Nanobody changes against a putative PadR family regulator

The target was a putative PadR family transcriptional regulator from Actinomycetes. The site lay mainly along a helix near the C-terminal end of the sequence used, where small alanine side chains sat among larger polar and charged ones.

Target sequence: MADQTWPGDWLRGPLVLAVMRILLDGPTYGYAIGTRLEEAGLGSIKGGTLYPLLSRLDASGLVVTQWEQGEGGPGRKYFELTPEGRADFAARSAQWCEFARLTTTFIGEAGS

Starting nanobody (VHH, 112 residues): EVQLVESGGGLVQAGGSLRLSCVASGITLSGRVLAWYRQPPGNERDWVATIFLEYIYYADSVKGRFTVSRDNAKNTLYLQMNSLEPEDTATYYCWDYNLKIWGQGTLVTVSS

In silico complex, binder last:
């Protein structure tokens, strides 16, 4: 069972990268992004956090938001990485991965 | 006075290979986030690949055919391009992510 609740300030940096990582697999809906984040063990991310983040990515040209007309019901928003978003993810995730490696190593030295 | 200079471009038949070089002066490439981009004739620049330490990302269109590497002793970034296709015809640029500096470019033409 997913049992993760992380301090909110730990997610502040990497959450945008996690969302972009999910969008690498193709366009998807905000609900599905939230489900994928929870399945990855990053906890339950509320729409009040997720949608403003997606809006900022759209404003920066890293994501586009599109409408899909629903059959017999309201349309749905879906989100897609732009080519610029893919390049930005590559650069920032590479840096984040090294930062996380160094931080984990340094903090872990205290246990010896 | 920081410069990135690409070389190694030329005319090659489809299915062939080329290795591009990007030599840096005024900075040390080691530990920097570096990228290759390409600009097909009449089009915008497209992201090709990014390298930071051991973290390497490729655009889907070149994955499996292109390889990025770096020689820190020569302060040089490389792009090995195999199985070239006419769609790979472009001017290739190296780029430093943090300094926002481009090289002058080297033209690659792939004939069928």
């Amino acid at each position: 069972m997913a049992d993760q609740t992380w301090p909110g300030d730990w997610l502040r940096g990497p959450l945008v990268l996690a969302v972009m990582r999910i969008l690498l697999d193709g366009p998807t809906y905000g609900y599905a992004i939230g489900t994928r984040l929870e399945e990855a063990g990053l906890g339950s991310i509320k729409g009040g956090t997720l949608y403003p983040l997606l809006s900022r990515l759209d404003a920066s040209g890293l994501v586009v938001t599109q409408w899909e007309q629903g059959e017999g019901g309201p349309g749905r928003k879906y989100f897609e990485l732009t080519p610029e978003g893919r390049a930005d993810f590559a650069a920032r995730s590479a840096q984040w991965c090294e930062f996380a490696r160094l931080t984990t190593t340094f903090i872990g030295e205290a246990g010896s | 006075e920081v410069q990135l200079v690409e070389s190694g471009g030329g005319l090659v038949q489809a299915g062939g290979s080329l290795r591009l070089s990007c030599v840096a002066s005024g900075i040390t490439l080691s530990g920097r986030v570096l990228a290759w981009y390409r600009q097909p004739p009449g089009n915008e620049r497209d992201w090709v690949a990014t390298i930071f330490l051991e973290y390497i990302y490729y655009a889907d269109s070149v994955k499996g055919r292109f390889t990025v590497s770096r020689d820190n002793a020569k302060n040089t970034l490389y792009l090995q391009m195999n199985s070239l296709e006419p769609e790979d015809t472009a001017t290739y640029y190296c780029w430093d992510y943090n300094l926002k500096i481009w090289g002058q470019g080297t033209l690659v033409t792939v004939s069928s």

Residues were numbered sequentially along each chain, without an antibody numbering scheme. At the outset, CDR2 supplied most of the binder's contacts, joined by V33 in CDR1, W47 in the framework and Y97 in CDR3. Each step was made from the best design so far, called the parent, and compared with it. All the structures, and every gain, loss or tie in binding, were computed rather than measured.

1. In the T50→G variant, predicted binding was far weaker than in the parent. T50, in CDR2, had rested against target A90, and with glycine there the binder could not be placed reliably. Removing the side chain probably left a gap over the alanine and may also have loosened the strand. Threonine stayed.

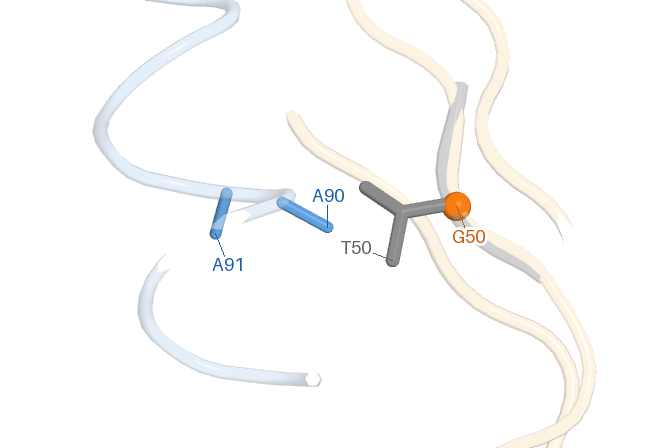
T50→G laid onto the parent's pose, with the old side chain in gray, the new residue in orange and target A90 and A91 in blue. These views use one predicted model apiece and draw its polar contacts as dashes; the discussion ignores those that don't recur across predictions.

2. Next came F52→M in CDR2, which was predicted to worsen binding greatly. The phenylalanine had lain against target A94, Q95 and E98, whereas the variant had no convincing binding mode and was dropped. Methionine is also hydrophobic, so the loss suggested that the flat, rigid shape of the ring mattered.

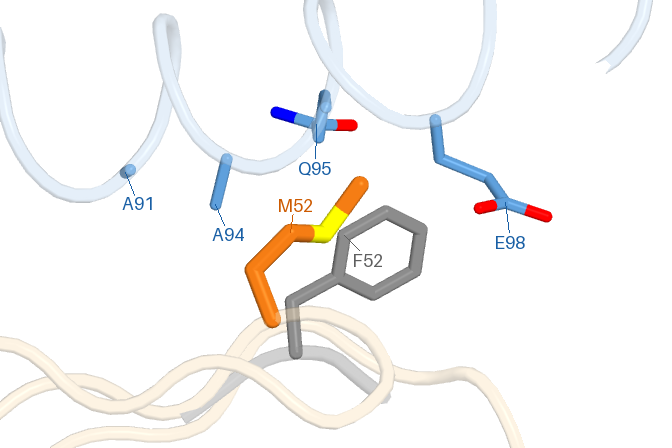
F52→M laid onto the parent's pose, beside target A91, A94, Q95 and E98.

3. Against the target, the Y97→E variant was predicted to perform far worse than the parent. This CDR3 tyrosine had covered target A91, and with glutamate the docking became uncertain. Lost packing could have been responsible, perhaps compounded by a negative charge near target D88. The change was discarded.

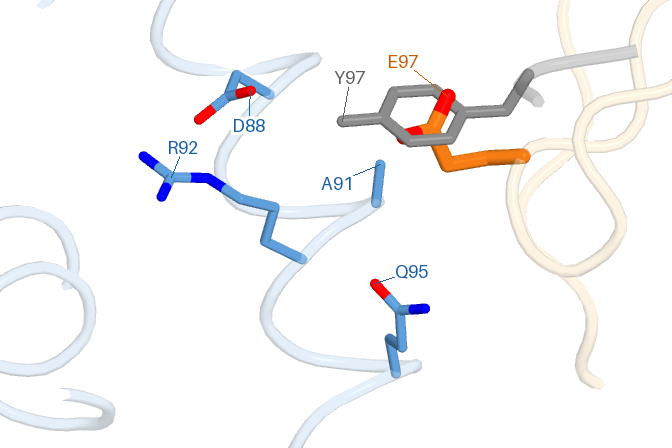
Y97→E with target D88, A91, R92 and Q95.

4. The binder carrying Y55→M fell far short of the parent in modelled binding. Y55, in CDR2, had leaned on target A94, C97 and E98, hydrogen bonding to the backbone of the latter two and to the E98 side chain. No dependable pose emerged with methionine, plausibly because it offered neither the ring nor the hydroxyl. Tyrosine was retained.

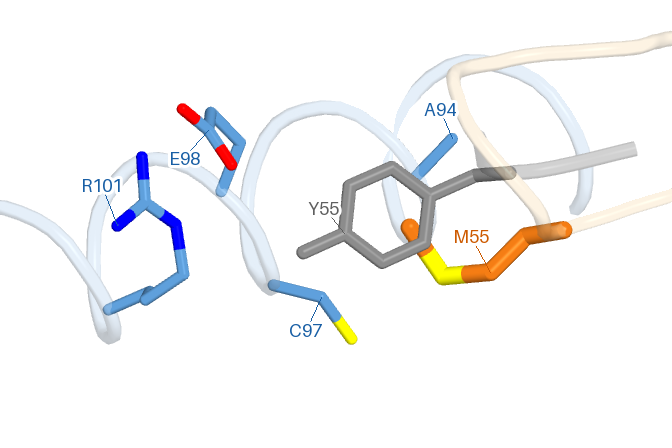
Y55→M with target A94, C97, E98 and R101.

5. With Y57→M, also in CDR2, predicted binding was about as strong as in the parent. Tyrosine had contacted target F89, A90 and A94 and hydrogen bonded to S93. Methionine kept F89 and A90, gave up A94 and S93, and reached target L24. The new hydrophobic contact may have offset the losses, but without a clear gain the parent stood.

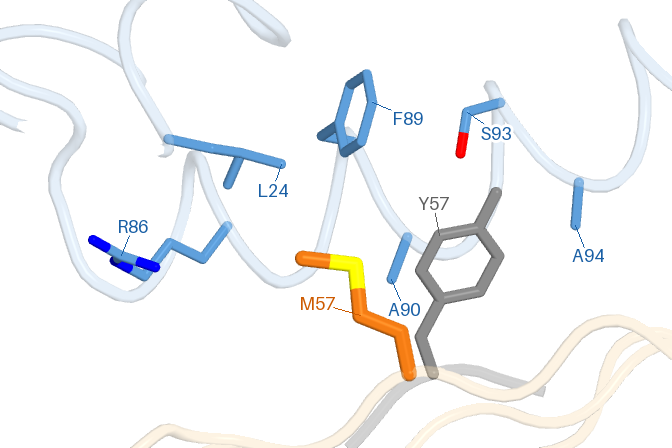
Y57→M among target L24, R86, F89, A90, S93 and A94.

6. The next change, Y97→I, sharply worsened computed binding and was not kept. The tyrosine's contact with target A91 gave way to a complex with no well-defined arrangement. Since isoleucine carries no charge, repulsion could not explain this loss; a short, branched side chain may simply have lacked the reach.

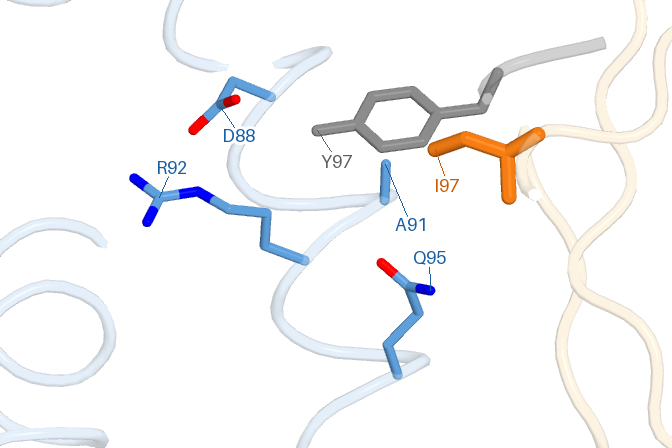
Y97→I with target D88, A91, R92 and Q95.

7. The Y55→D variant fared far worse than the parent in the predictions and was set aside. No trustworthy pose replaced the one in which tyrosine had met target A94, C97 and E98. Aspartate might have been repelled by E98, though neutral methionine had also done badly, so the simpler inference was that this pose depended on the tyrosine's packing and hydrogen bonds.

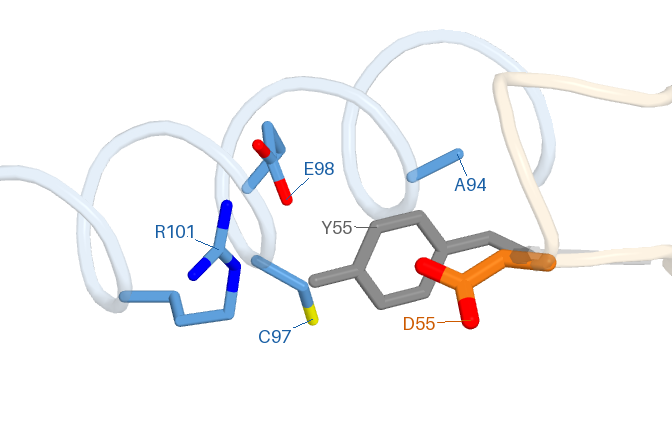
Y55→D laid onto the parent's pose, beside target A94, C97, E98 and R101.

8. Carrying Y97→R, the binder outperformed the parent in predicted binding. Where tyrosine had touched target A91, arginine formed a salt bridge with target D88 and lay against target R92, despite their like charges. The pose shifted too: the backbone of binder G31 gained a hydrogen bond to target Q95, binder V33 met target R92, and framework Y37 hydrogen bonded to target E84. In exchange, binder W47 and T50 left target A90, and binder F52 left target E98. Arginine's length and positive charge, which glutamate and isoleucine both lacked, probably anchored the new arrangement. This variant became the parent.

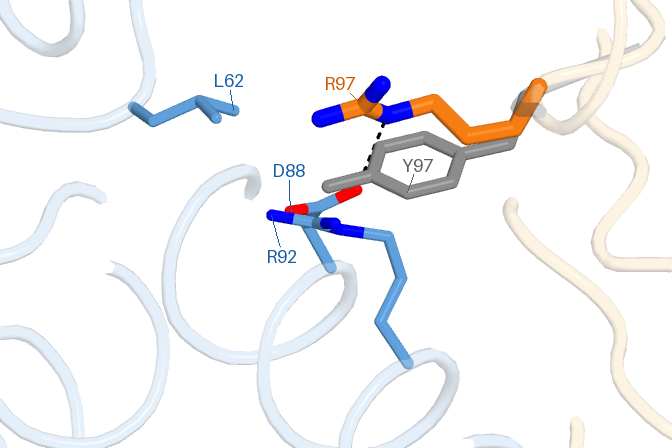
Y97→R with target L62, D88 and R92, the earlier binder laid onto the new pose.

9. In the variant combining R32→L and V33→F in CDR1 with F52→S and Y57→L in CDR2, modelled binding was far weaker than in the parent. Binder R32 had only grazed target Q95, but V33 had contacted target A91, R92 and Q95, F52 had covered A91, A94 and Q95, and Y57 had lain over A87 and A90. The variant could not be docked with confidence and was dropped. Crowding at position 33 and the loss of two rings were plausible causes, but no single change could be blamed.

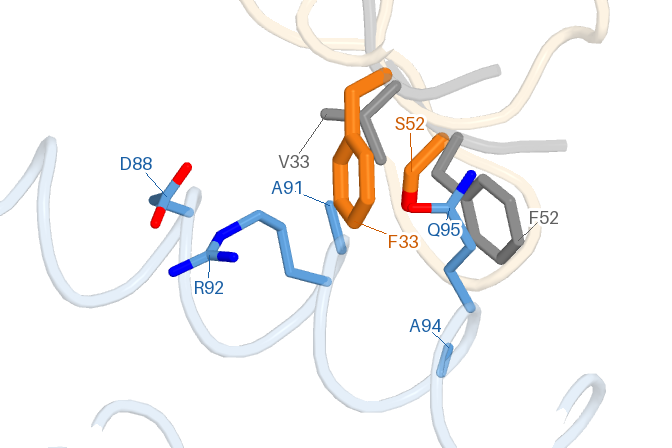
V33→F and F52→S laid onto the parent's pose, beside target D88, A91, R92, A94 and Q95.

10. Then came N98→Y in CDR3, which greatly worsened predicted binding. Asparagine had hydrogen bonded to target Q95; tyrosine also did so, and added packing against target R92 and Q95. The contacts did not explain the loss, and the parent kept its asparagine.

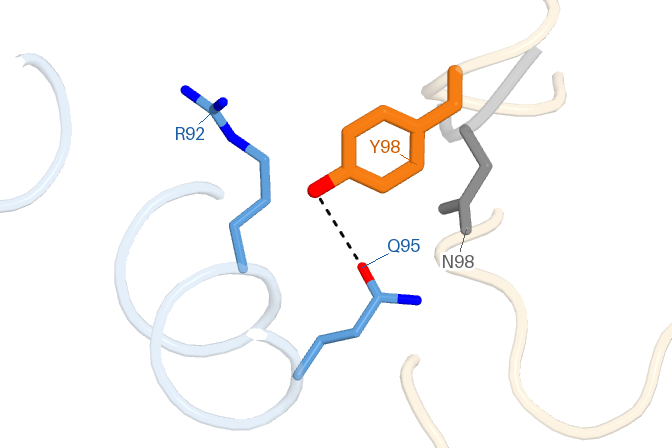
N98→Y with target R92 and Q95.

11. Against the target, the G31→N variant was computed to perform better than the parent. This CDR1 position hydrogen bonded to target Q95 through its backbone both before and after, so no new contact accounted for the gain. Asparagine is less flexible than glycine and may have steadied the loop. The change was carried forward alongside R97.

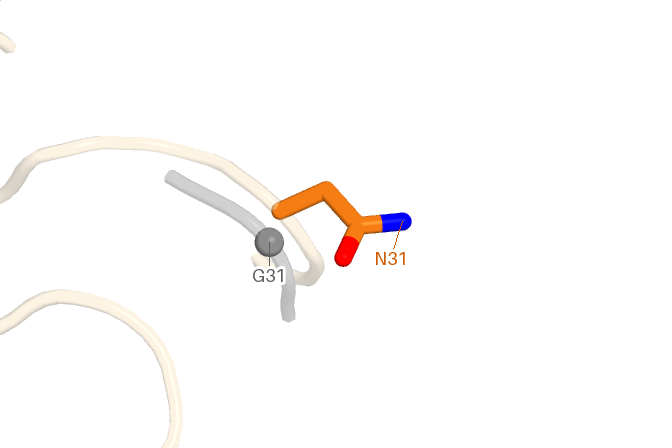
G31→N, with no target residue near enough to be drawn.

12. The binder bearing N98→G roughly matched the parent in predicted binding. The hydrogen bond to target Q95 disappeared, and glycine made no lasting contact in its place. That bond apparently contributed little, as is common where water can satisfy the same groups. The parent remained as it was, with N98.

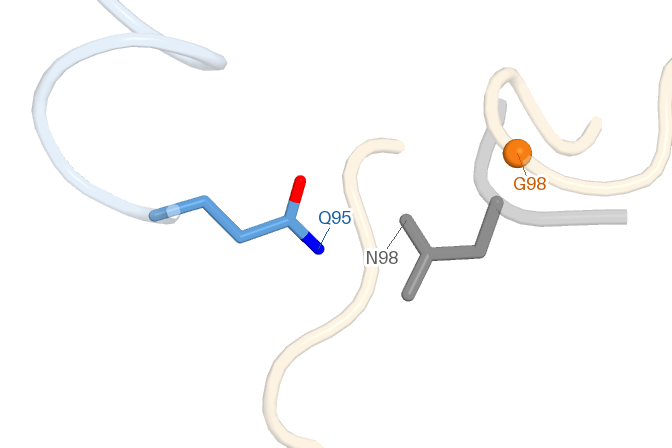
N98→G with target Q95.

13. In the Y57→T variant, computed binding was far weaker than in the parent. The tyrosine had spanned target A87, A90 and A91, while threonine left the binder without a reliable placement. Alanines project very little from a helix, so a partner probably had to supply the reach and surface itself. The change was rejected.

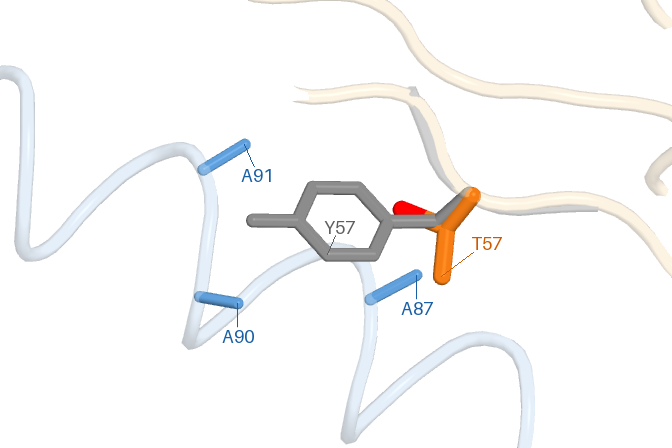
Y57→T laid onto the parent's pose, beside target A87, A90 and A91.

14. Taken alone, R32→L in CDR1 worsened predicted binding. Both arginine and leucine merely brushed target Q95, so direct contacts offered no explanation. A hydrophobic residue may have suited this part of the loop less well than a polar one. Leucine was not adopted.

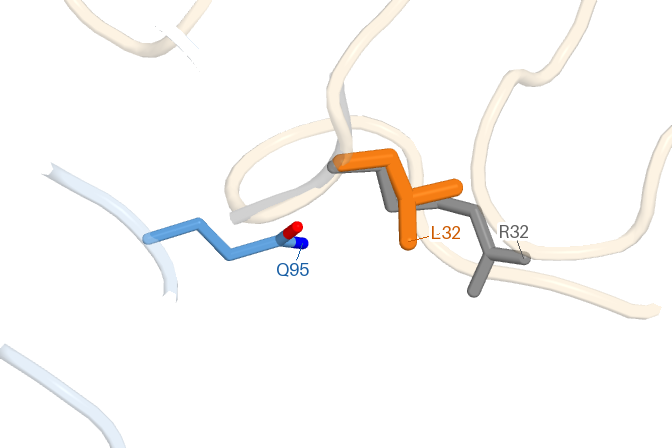
R32→L with target Q95.

15. The Y57→V variant performed far worse than the parent in the modelling and was discarded. With the ring over target A87, A90 and A91 gone, no credible pose was found. Valine is close to threonine in shape but nonpolar, which suggested that their shared problem was a short, branched side chain more than polarity.

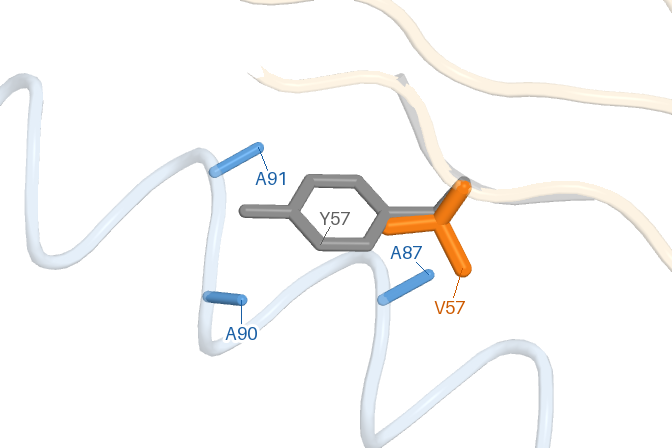
Y57→V laid onto the parent's pose, beside target A87, A90 and A91.

16. With Y57→W, the binder about equalled the parent in predicted binding. Tryptophan covered the same target residues as tyrosine, A87, A90 and A91. A broad ring seemed sufficient for this patch, with no need for the hydroxyl and no benefit from extra bulk. Tyrosine stayed.

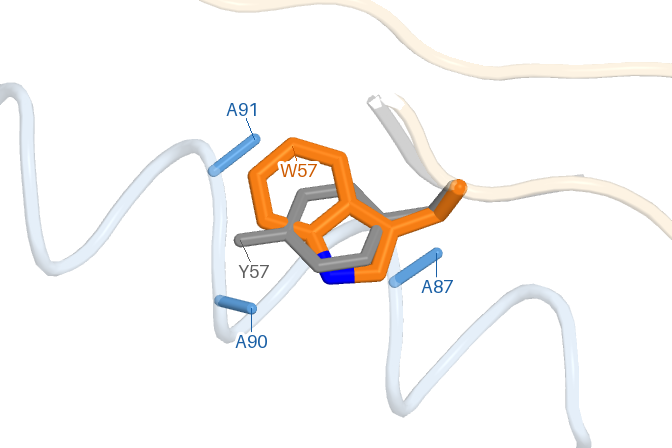
Y57→W with target A87, A90 and A91.

17. In the Y57→S variant, binding was expected to be far weaker than in the parent. The packing over target A87, A90 and A91 gave way to an unresolved binding mode, and the change was dropped. Serine fitted the pattern of threonine and valine: short side chains seemed unable to cover the patch, while tryptophan and, in the earlier pose, the long methionine had been tolerated.

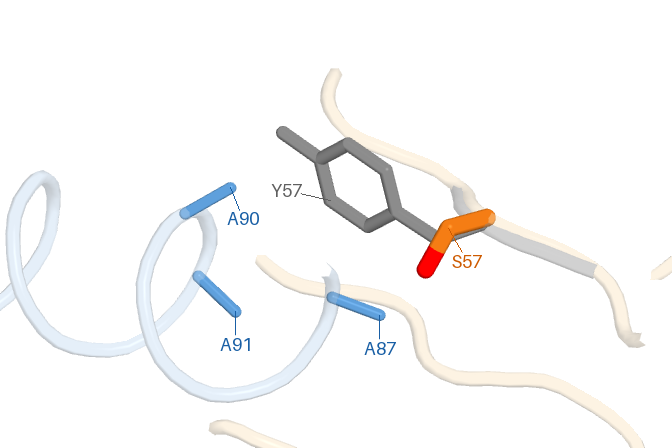
Y57→S laid onto the parent's pose, beside target A87, A90 and A91.

18. The combination of L29→I, S30→R and R32→N in CDR1 with F52→Y in CDR2 improved predicted binding. Positions 29 and 30 had no persistent contact with the target before or after, and N32 skimmed target Q95 as arginine had. Y52 kept the ring's contacts with target A91, A94 and Q95, while binder V33 lost its contact with Q95. The contacts did not reveal the source of the gain, and no one change could take the credit. All four passed into the new parent.

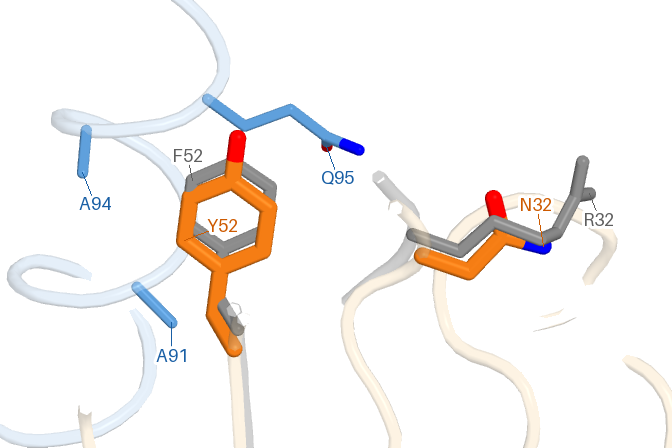
F52→Y and R32→N with target A91, A94 and Q95.

19. Against the target, the reversion R97→Y was predicted to perform far worse than the parent. The salt bridge to target D88 and the contact with R92 vanished, and tyrosine returned to target A91. The pose shifted, restoring the contacts of binder V33 with target Q95 and of binder W47 and T50 with target A90. Binder N31 lost its backbone hydrogen bond to Q95, and binder Y37 lost both its hydrogen bond and its packing with target E84. This near mirror of step 8 supported the idea that position 97 governed how the whole nanobody sat. Arginine was kept.

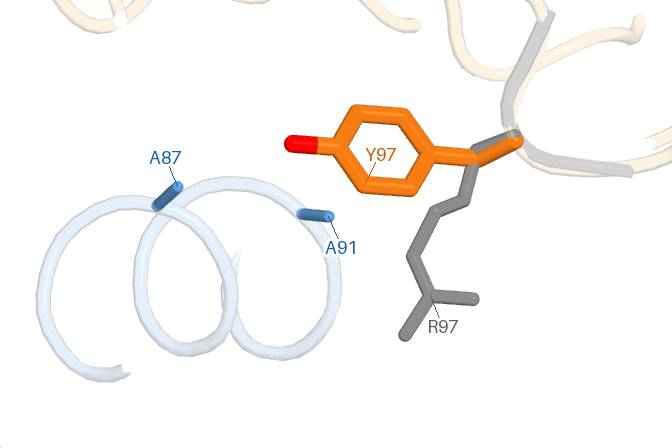
R97→Y with target A87 and A91, the earlier binder laid onto the new pose.

The best design was the one from step 18, carrying L29→I, S30→R, G31→N, R32→N, F52→Y and Y97→R. Its predicted binding was far better than that of the starting nanobody, and its interface was modelled with confidence.

Final sequence: EVQLVESGGGLVQAGGSLRLSCVASGITIRNNVLAWYRQPPGNERDWVATIYLEYIYYADSVKGRFTVSRDNAKNTLYLQMNSLEPEDTATYYCWDRNLKIWGQGTLVTVSS

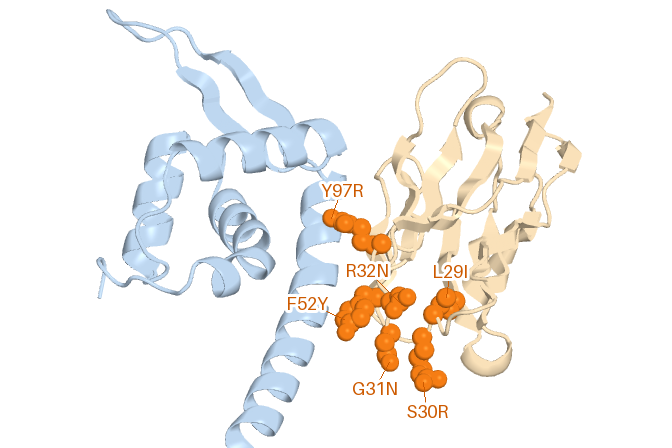
The whole final complex, with the target in pale blue, the binder in pale orange and the side chains that differ from the start as orange spheres.

What the predictions favored was aromatic cover for the helix's alanines, held in register by polar contacts. The clearest preference was for arginine at binder position 97, paired with target D88. Position 52 did well with a ring, phenylalanine or tyrosine, over target A91, A94 and Q95, and position 57 with a large side chain, tyrosine or tryptophan, over A87 and A90. Around these, binder V33 met target A91 and R92, framework W47 met P83, E84 and A87, and framework Y37 hydrogen bonded to E84, though none of those binder positions was varied alone. Asparagine was preferred to glycine at position 31, whose backbone bonded to target Q95, whereas the bond from binder N98 to Q95 appeared dispensable.

The predictions disfavored tyrosine, glutamate or isoleucine at binder position 97, short side chains at 57, tyrosine at 98 and leucine at 32. In the starting pose they also disfavored methionine at 52, glycine at 50, and methionine or aspartate at 55, although T50 and Y55 were not among the final contacts and were not retested after the pose moved.